Side-chain swaps in a nanobody designed against a DUF2190 family protein

The starting design is a nanobody modelled with all three of its binding loops, CDR1 to CDR3, against strands and loops of a DUF2190 family protein from Actinomycetes. Every structure and outcome here is computed, and none is measured.

Target sequence: MPKFTDLAGDLLYGIEVPAVAAGAAVEQPGLILPKGALITSVRWVPGAAITANGTNFATISLRNRGSNGAGSVVPWSRSYAAGNGTANAADSGTLSGTSSDLQPAAGDVLTATIAHSGTGLAIPAGLLQVALRWRS

Starting nanobody: EVQVVESGGGLVQPGGSLRLSCAASGFTFSFSEIFIGWYRQAPGNQHERVAIIDPSGNTNYPDSVKGRFTISRDNAKNTGYLQMNSLKSEDTAVYYCAAQREANPDKMYWGQGTQVTVSS

Co-folded model of the target and the binder:
């Protein structure tokens, strides 16, 4: 039986990320996947400017916690050790170069995380947008 | 095994230039996810970061080297570079390359270091 895939297109999910004080770690659950997916892009939009700091900075990540909360795969990240953030401008960040990291399974939970290095960097509230296509 | 190897150090007169190279290999993740950083340490001092470049090519420098040092990368060769111009005696140090995964910046992979000496 041929599969019916002609209605497939990128689906967009937004994860609202709260404002985060320097040094405060955050993990915001965003979505549970009903089926296997391919992540095609991730974009981050900060609500205010971010001044990069090579010593005291923050990293925003999309994280796959798997179906049991124990997963540690990072499909996408953006570090503010270099390169400023522009208020309300989409930032493409860095997709994982490992193809399996971009193929979460049914039941996987994707979260947005903010982690700090040094004394950290305040991150304004923003949107993490995930583009997906369903697999098979 | 992750390996980071520096080259290009040497003796140069004040006002001169050197170009350092940082070859990275053995990662279980793509070089496209890697920050490259250059650090230096003079005798009796702590490590000082002198340049960092992210996977997208954004850079950051401390004021002590800004305008004189330029970091770059060639992802096809898994290599980072540090162009050092207008060198001063204060730039004399062992220079280290470090690689970091953007998603996990607390884990650093260091090279062995290369000596740069600026002396008349």
């Amino acid at each position: 039986m041929p599969k019916f895939t002609d209605l497939a297109g990128d689906l967009l999910y937004g994860i609202e990320v709260p404002a985060v004080a320097a040094g405060a770690a955050v993990e915001q659950p965003g979505l549970i996947l009903p089926k296997g997916a391919l992540i095609t892009s991730v974009r981050w939009v900060p609500g205010a400017a971010i001044t990069a700091n090579g010593t005291n900075f923050a990293t925003i990540s999309l994280r796959n916690r798997g179906s049991n909360g124990a997963g540690s795969v990072v499909p996408w990240s953006r570090s503010y050790a270099a390169g400023n953030g522009t208020a309300n401008a989409a930032d493409s960040g860095t997709l994982s170069g490992t193809s399996s990291d971009l193929q979460p399974a049914a039941g996987d939970v994707l979260t947005a995380t903010i982690a700090h290095s040094g004394t950290g960097l305040a991150i304004p509230a923003g949107l993490l947008q995930v583009a997906l296509r369903w697999r098979s | 095994e992750v390996q980071v190897v520096e080259s290009g150090g040497g003796l140069v007169q004040p006002g001169g230039s050197l170009r350092l190279s940082c070859a990275a290999s053995g990662f279980t993740f793509s070089f496209s996810e890697i920050f490259i950083g250059w650090y230096r340490q003079a005798p009796g001092n702590q490590h000082e970061r002198v340049a960092i470049i992210d996977p997208s090519g954004n850079t950051n420098y401390p004021d002590s080297v800004k305008g004189r040092f330029t970091i770059s990368r060639d992802n096809a060769k898994n290599t980072g570079y540090l162009q050092m111009n207008s060198l001063k005696s204060e730039d004399t140090a062992v220079y280290y390359c470090a690689a970091q995964r953007e998603a996990n910046p607390d884990k650093m992979y260091w090279g062995q270091g290369t000596q740069v000496t600026v002396s008349s």

Residues are numbered sequentially along each chain, not by an antibody scheme. In CDR1, Ser30 rests on target Gly97, Glu33 lies against target Ser96 and hydrogen-bonds to the Gly97 backbone, and Phe35 covers target Ser79 and Ala81. In CDR2, Asp54, Asn58 and Asn60 gather around target Ala82, while Pro55 meets target Thr94. In CDR3, Arg101 forms a salt bridge with target Asp101, Glu102 lies along the target strand from Ser77 to Ser79, and Ala103 and Pro105 touch target Val74 and Phe57, respectively. Framework Arg49 hydrogen-bonds to the backbone of target Gly54. Each variant is made from the running best, initially this design, and compared with it.

Asn58His + Glu102Asp is a predicted loss for binding. Before the swaps, binder Asn58 touches target Ala82 and Gly83, and binder Glu102 hydrogen-bonds to target Ser77, Thr94 and the Ser79 backbone. Aspartate keeps the charge but is one carbon shorter, so it may fall short of those partners. The variant cannot be placed reliably on the target, and either swap could be responsible.

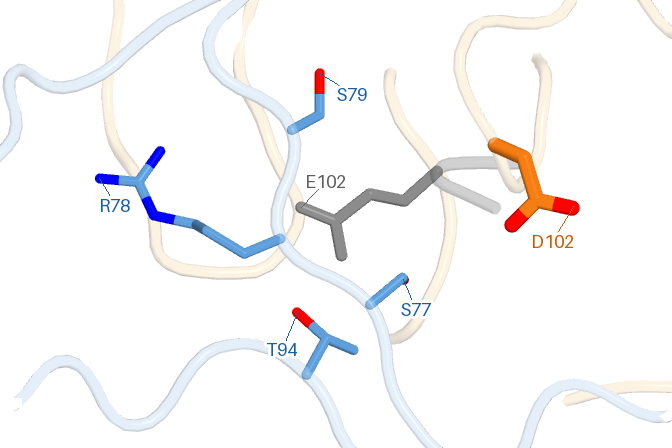
Glu102Asp, laid onto the earlier pose near target Ser77, Arg78, Ser79 and Thr94, with the old side chain gray, the new one orange and target residues blue. In every panel, a dashed line is a polar contact in that particular model; the discussion ignores those that don't recur across predictions.

For binding to the target, Phe29Leu is predicted to be harmful. Binder Phe29 only grazes target Thr98, and the variant has no dependable placement, so contacts do not explain the result. The ring may help support the shape of CDR1.

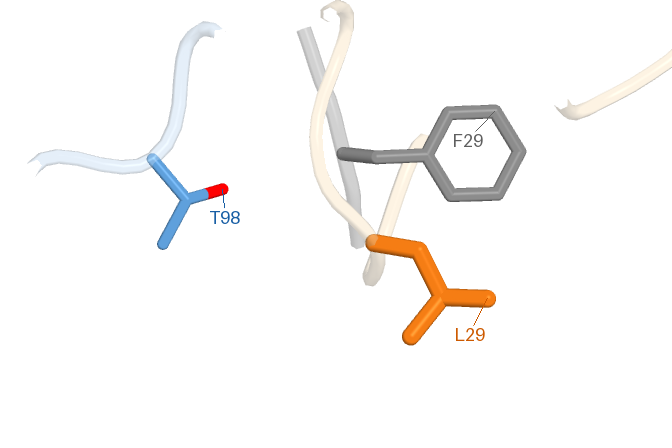
Phe29Leu, laid onto the earlier pose beside target Thr98.

For the Asp54Tyr + Ser56Met variant, the predicted affinity declines. Binder Asp54 originally rests on target Ala82, and binder Ser56 brushes target Gly93 and Thr94. Two larger, less polar side chains may crowd this part of CDR2, but their positions are uncertain and their effects cannot be separated.

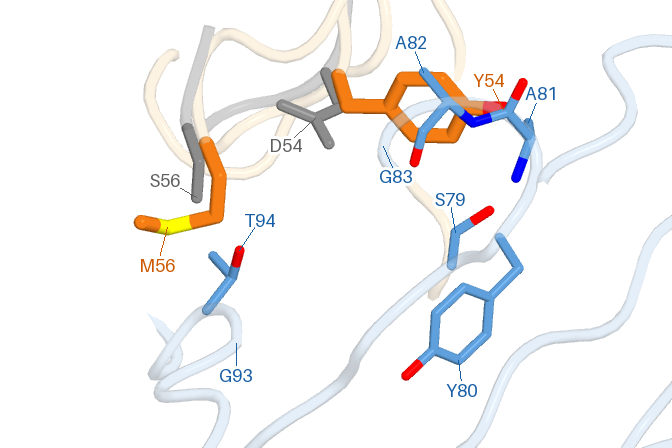
Asp54Tyr + Ser56Met, laid onto the earlier pose near target Ser79 to Gly83, Gly93 and Thr94.

With Ser30Asn + Glu33Gln, modelled binding is weaker than that of the running best. Both original residues meet the target loop at Gly97, where the lack of a side chain allows a close approach to the backbone. Added bulk at binder position 30 or lost charge at position 33 could disturb that fit, though the new contacts are unresolved.

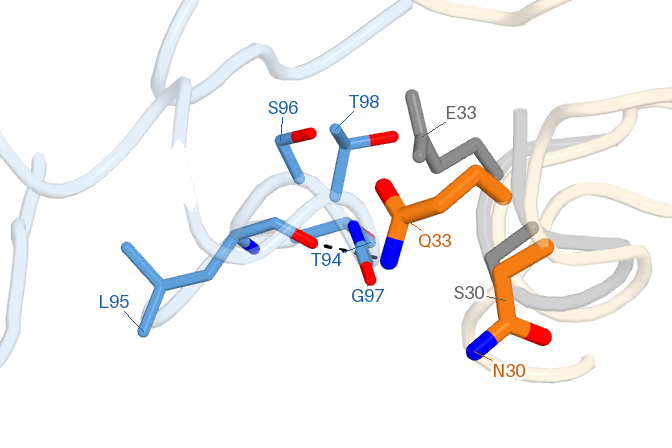
Ser30Asn + Glu33Gln beside target Thr94 to Thr98.

Glu33Leu + Glu102Gln is likely, by prediction, to be detrimental to binding. Leucine has no polar group to offer the backbone of target Gly97, and glutamine offers target Ser77 and Thr94 a neutral amide in place of a carboxylate, a stronger hydrogen-bond acceptor. Either change could matter, and no trustworthy pose distinguishes them. The starting design remains the running best.

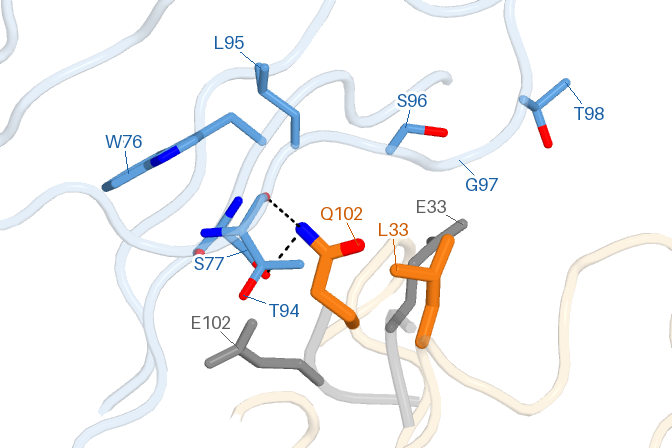
Glu33Leu + Glu102Gln with target Trp76, Ser77 and Thr94 to Thr98.

Met108Lys is a predicted gain for binding. Neither side chain at this CDR3 position keeps a steady contact with the target, so the interface offers no direct explanation. Lysine may suit a solvent-facing site or influence the loop's shape. The swap is carried forward in the running best.

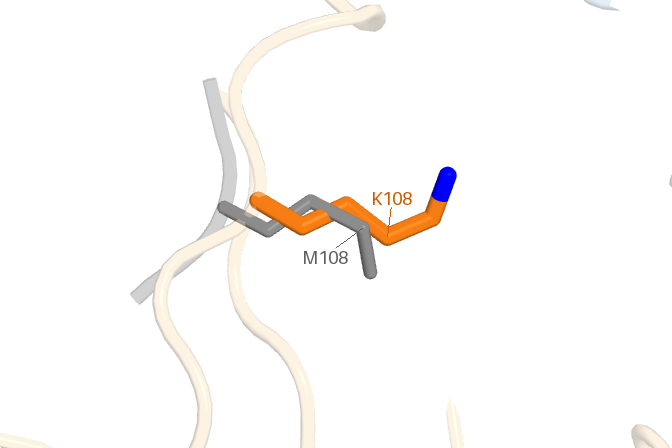
Met108Lys, with no target residue near enough to be drawn.

For binding to the target, Ile52Met is computed to be very harmful. Binder Ile52, in CDR2, makes only glancing contact with target Ala81 and Ala82, and the variant finds no convincing position. Such light contact does not account for so large a loss. Isoleucine, branched close to the backbone, may provide a compact support that the longer, flexible methionine cannot.

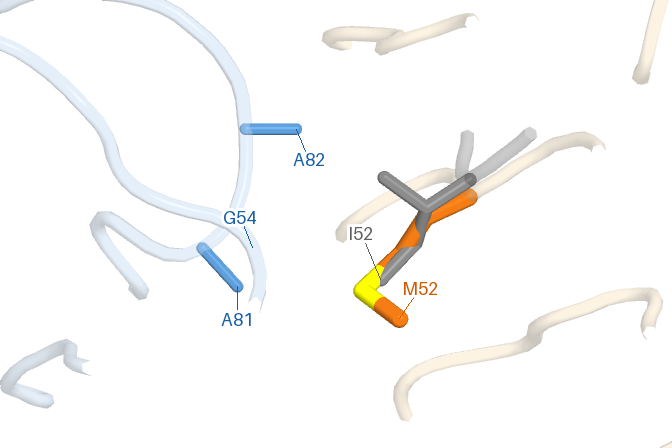
Ile52Met near target Gly54, Ala81 and Ala82.

For the Glu33Arg + Ile52Phe variant, the predicted affinity falls sharply. Arginine reverses the charge that faces target Ser96 and Gly97, and phenylalanine puts a broad ring where methionine has already fared badly. Both are plausible causes, but the model gives no reliable arrangement in which to examine them.

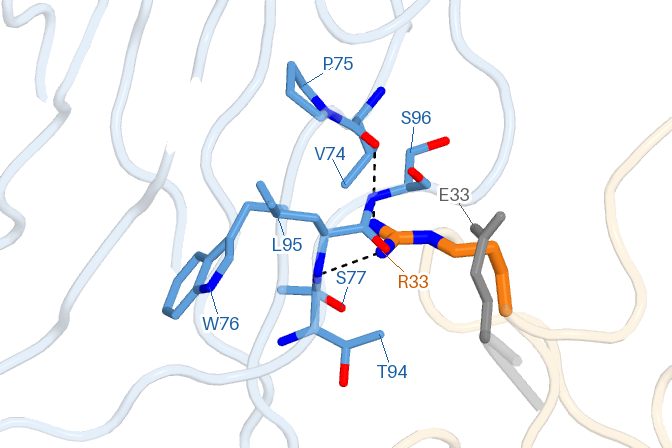
Glu33Arg with target Val74 to Ser77 and Thr94 to Ser96.

With Asp54Gly + Glu102Leu, computed binding is far weaker than that of the running best. Glycine removes the side chain that touches target Ala82, while leucine cannot make glutamate's side-chain hydrogen bonds around target Ser77. The new pose is uncertain. Every replacement of binder Glu102 so far accompanies a loss, although always alongside another swap.

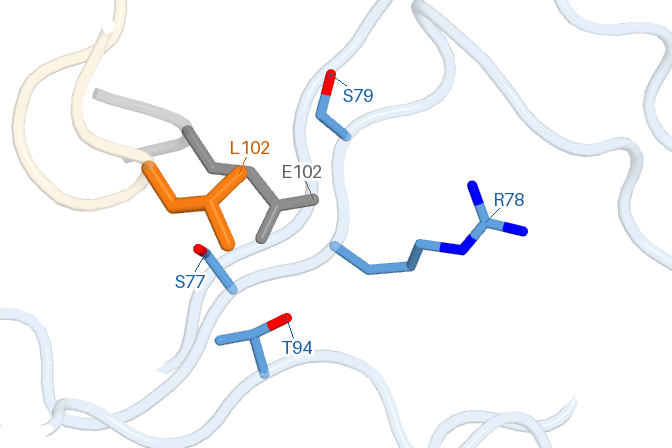
Glu102Leu beside target Ser77, Arg78, Ser79 and Thr94.

Relative to the running best, Glu33Lys is expected to be highly detrimental to binding. This swap isolates binder position 33. Glutamate can accept a hydrogen bond from the backbone of target Gly97, whereas the lysine side chain can only donate. Although the variant cannot be positioned with confidence, a preference for a negatively charged acceptor would also fit the glutamine, leucine and arginine variants.

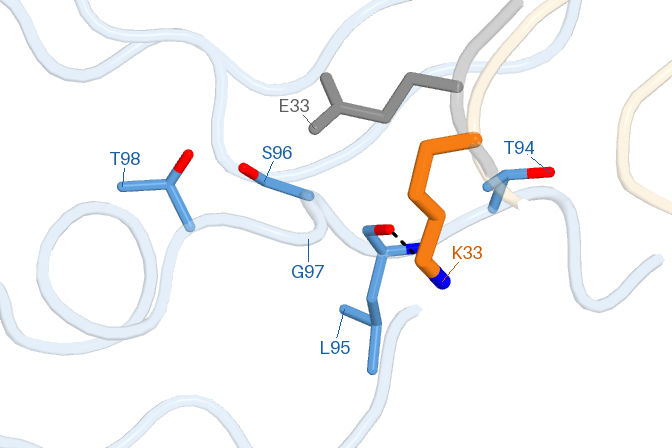
Glu33Lys beside target Thr94 to Thr98.

Asn58Tyr is a large predicted loss for binding. Binder Asn58 fits against target Ala82 and Gly83, and no dependable contacts can be assigned to its replacement. The much larger ring may be hard to accommodate with the rest of the interface as it stands.

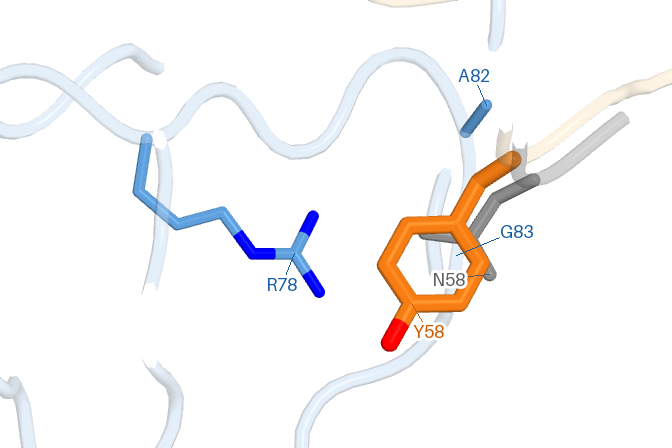
Asn58Tyr near target Arg78, Ala82 and Gly83.

For binding to the target, Ser56Gln is predicted to be beneficial. Serine at this CDR2 position scarcely reaches target Gly93 and Thr94, whereas glutamine hydrogen-bonds to both Thr94 and the Gly93 backbone. Extra length with a polar tip appears to suit this loop; the methionine tried earlier in a pair offers length without comparable hydrogen bonding. Gln56 joins Lys108 in the running best.

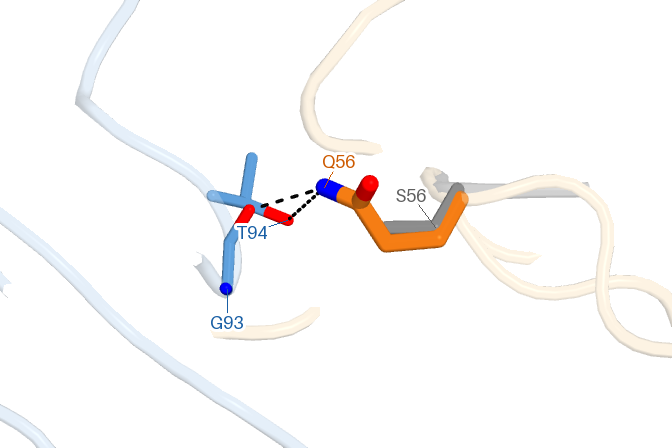
Ser56Gln with target Gly93 and Thr94.

For the Phe35Ile + Asn58Tyr variant, the predicted affinity improves greatly. Where binder Phe35 covers target Ser79 and Ala81, Ile35 instead meets target Phe57, a good nonpolar partner. Binder Tyr58 keeps the contacts with target Ala82 and Gly83, small residues against which a flat ring can lie. Elsewhere, binder Glu33 gains a hydrogen bond to target Ser96 but comes close to the like charge of target Asp101, and binder Gln100 takes over from Asp106 in bonding to target Ser117. Binder Asp54 leaves target Ala82, and binder Glu102 loses its bond to target Thr94.

These scattered changes suggest that the nanobody settles a little differently, with the smaller Ile35 perhaps allowing a fit that accommodates tyrosine. Asn58Tyr alone is strongly unfavorable in the earlier background, but Phe35Ile is never tried alone and Gln56 is now present too, so the credit belongs to the combination. Both swaps are carried forward.

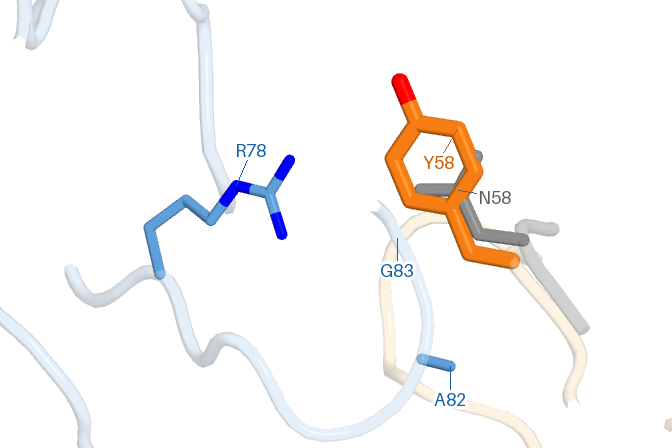
Asn58Tyr in the paired variant, near target Arg78, Ala82 and Gly83.

With Ala103Tyr, modelled binding is far weaker than that of the running best. Binder Ala103 touches target Val74 while its backbone hydrogen-bonds to target Arg63. Tyrosine keeps the Val74 contact and adds target Ser77, but the backbone bond disappears. Binder Glu33 also stops packing against target Ser96, while binder Asp54 returns to target Ala82. The ring may prop CDR3 away from the strands, costing more than its added contact provides.

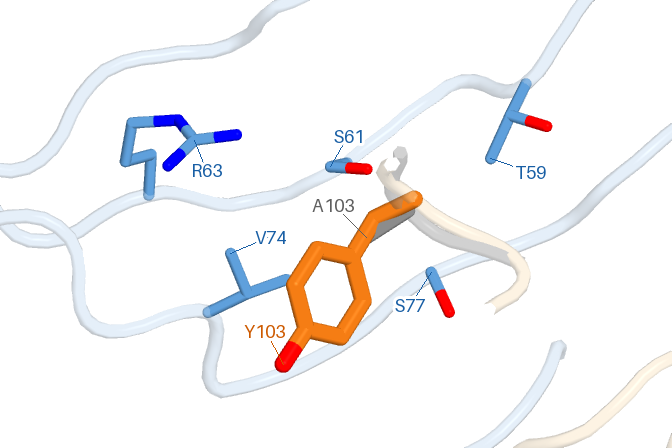
Ala103Tyr among target Thr59, Ser61, Arg63, Val74 and Ser77.

Relative to the running best, Asn60Asp is expected to be neutral for binding. Binder Asn60 rests on target Ala82, and the similarly sized aspartate only skims it. This contact seems to contribute little, and the swap is not kept.

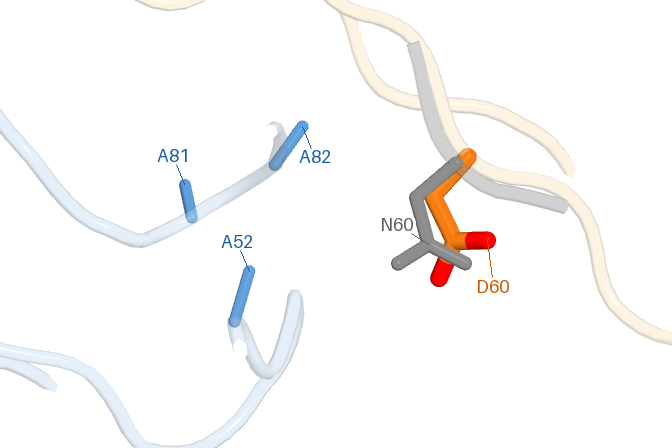
Asn60Asp near target Ala52, Ala81 and Ala82.

The best design overall carries Phe35Ile + Ser56Gln + Asn58Tyr + Met108Lys. Its predicted binding is far better than that of the starting design, and its interface is modelled with confidence.

Final nanobody: EVQVVESGGGLVQPGGSLRLSCAASGFTFSFSEIIIGWYRQAPGNQHERVAIIDPQGYTNYPDSVKGRFTISRDNAKNTGYLQMNSLKSEDTAVYYCAAQREANPDKKYWGQGTQVTVSS

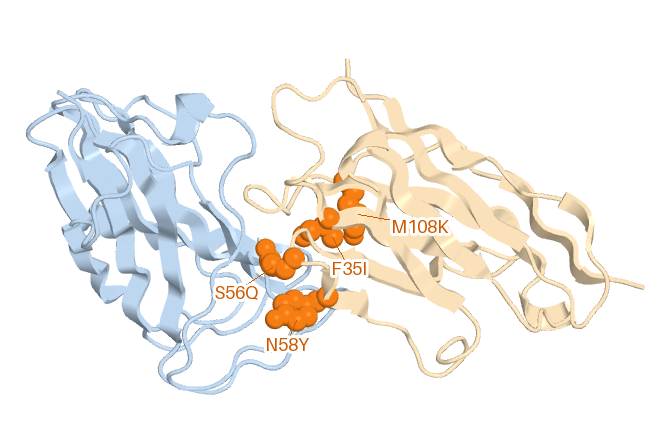
The whole final complex, with the target pale blue, the binder pale orange and side chains that differ from the start as orange spheres.

Against this target, the predictions favor a binder with glutamates at positions 33 and 102. Glu33 bonds to target Ser96 and the Gly97 backbone, and Glu102 bonds to target Ser77 and Ser79 and, through its own backbone, to target Thr59. The evidence is firmer for Glu33, which is also tested alone. A small residue at binder position 103 appears to preserve the backbone bond to target Arg63, while binder Pro105 lies against target Phe57 and Ala115 to Ser117.

Around these contacts, the predictions favor nonpolar Ile35 together with aromatic Tyr58, and a long, polar Gln56, although in the final model it rests on target Gly93 without its earlier hydrogen bonds. They also favor Phe29, Ile52 and Lys108 in the binder, for reasons the contacts leave open, and accept either asparagine or aspartate at position 60. The changes they weigh against most clearly are a positive charge at binder position 33, a longer or bulkier side chain at 52, a large ring at 103, and Tyr58 without its accompanying swaps.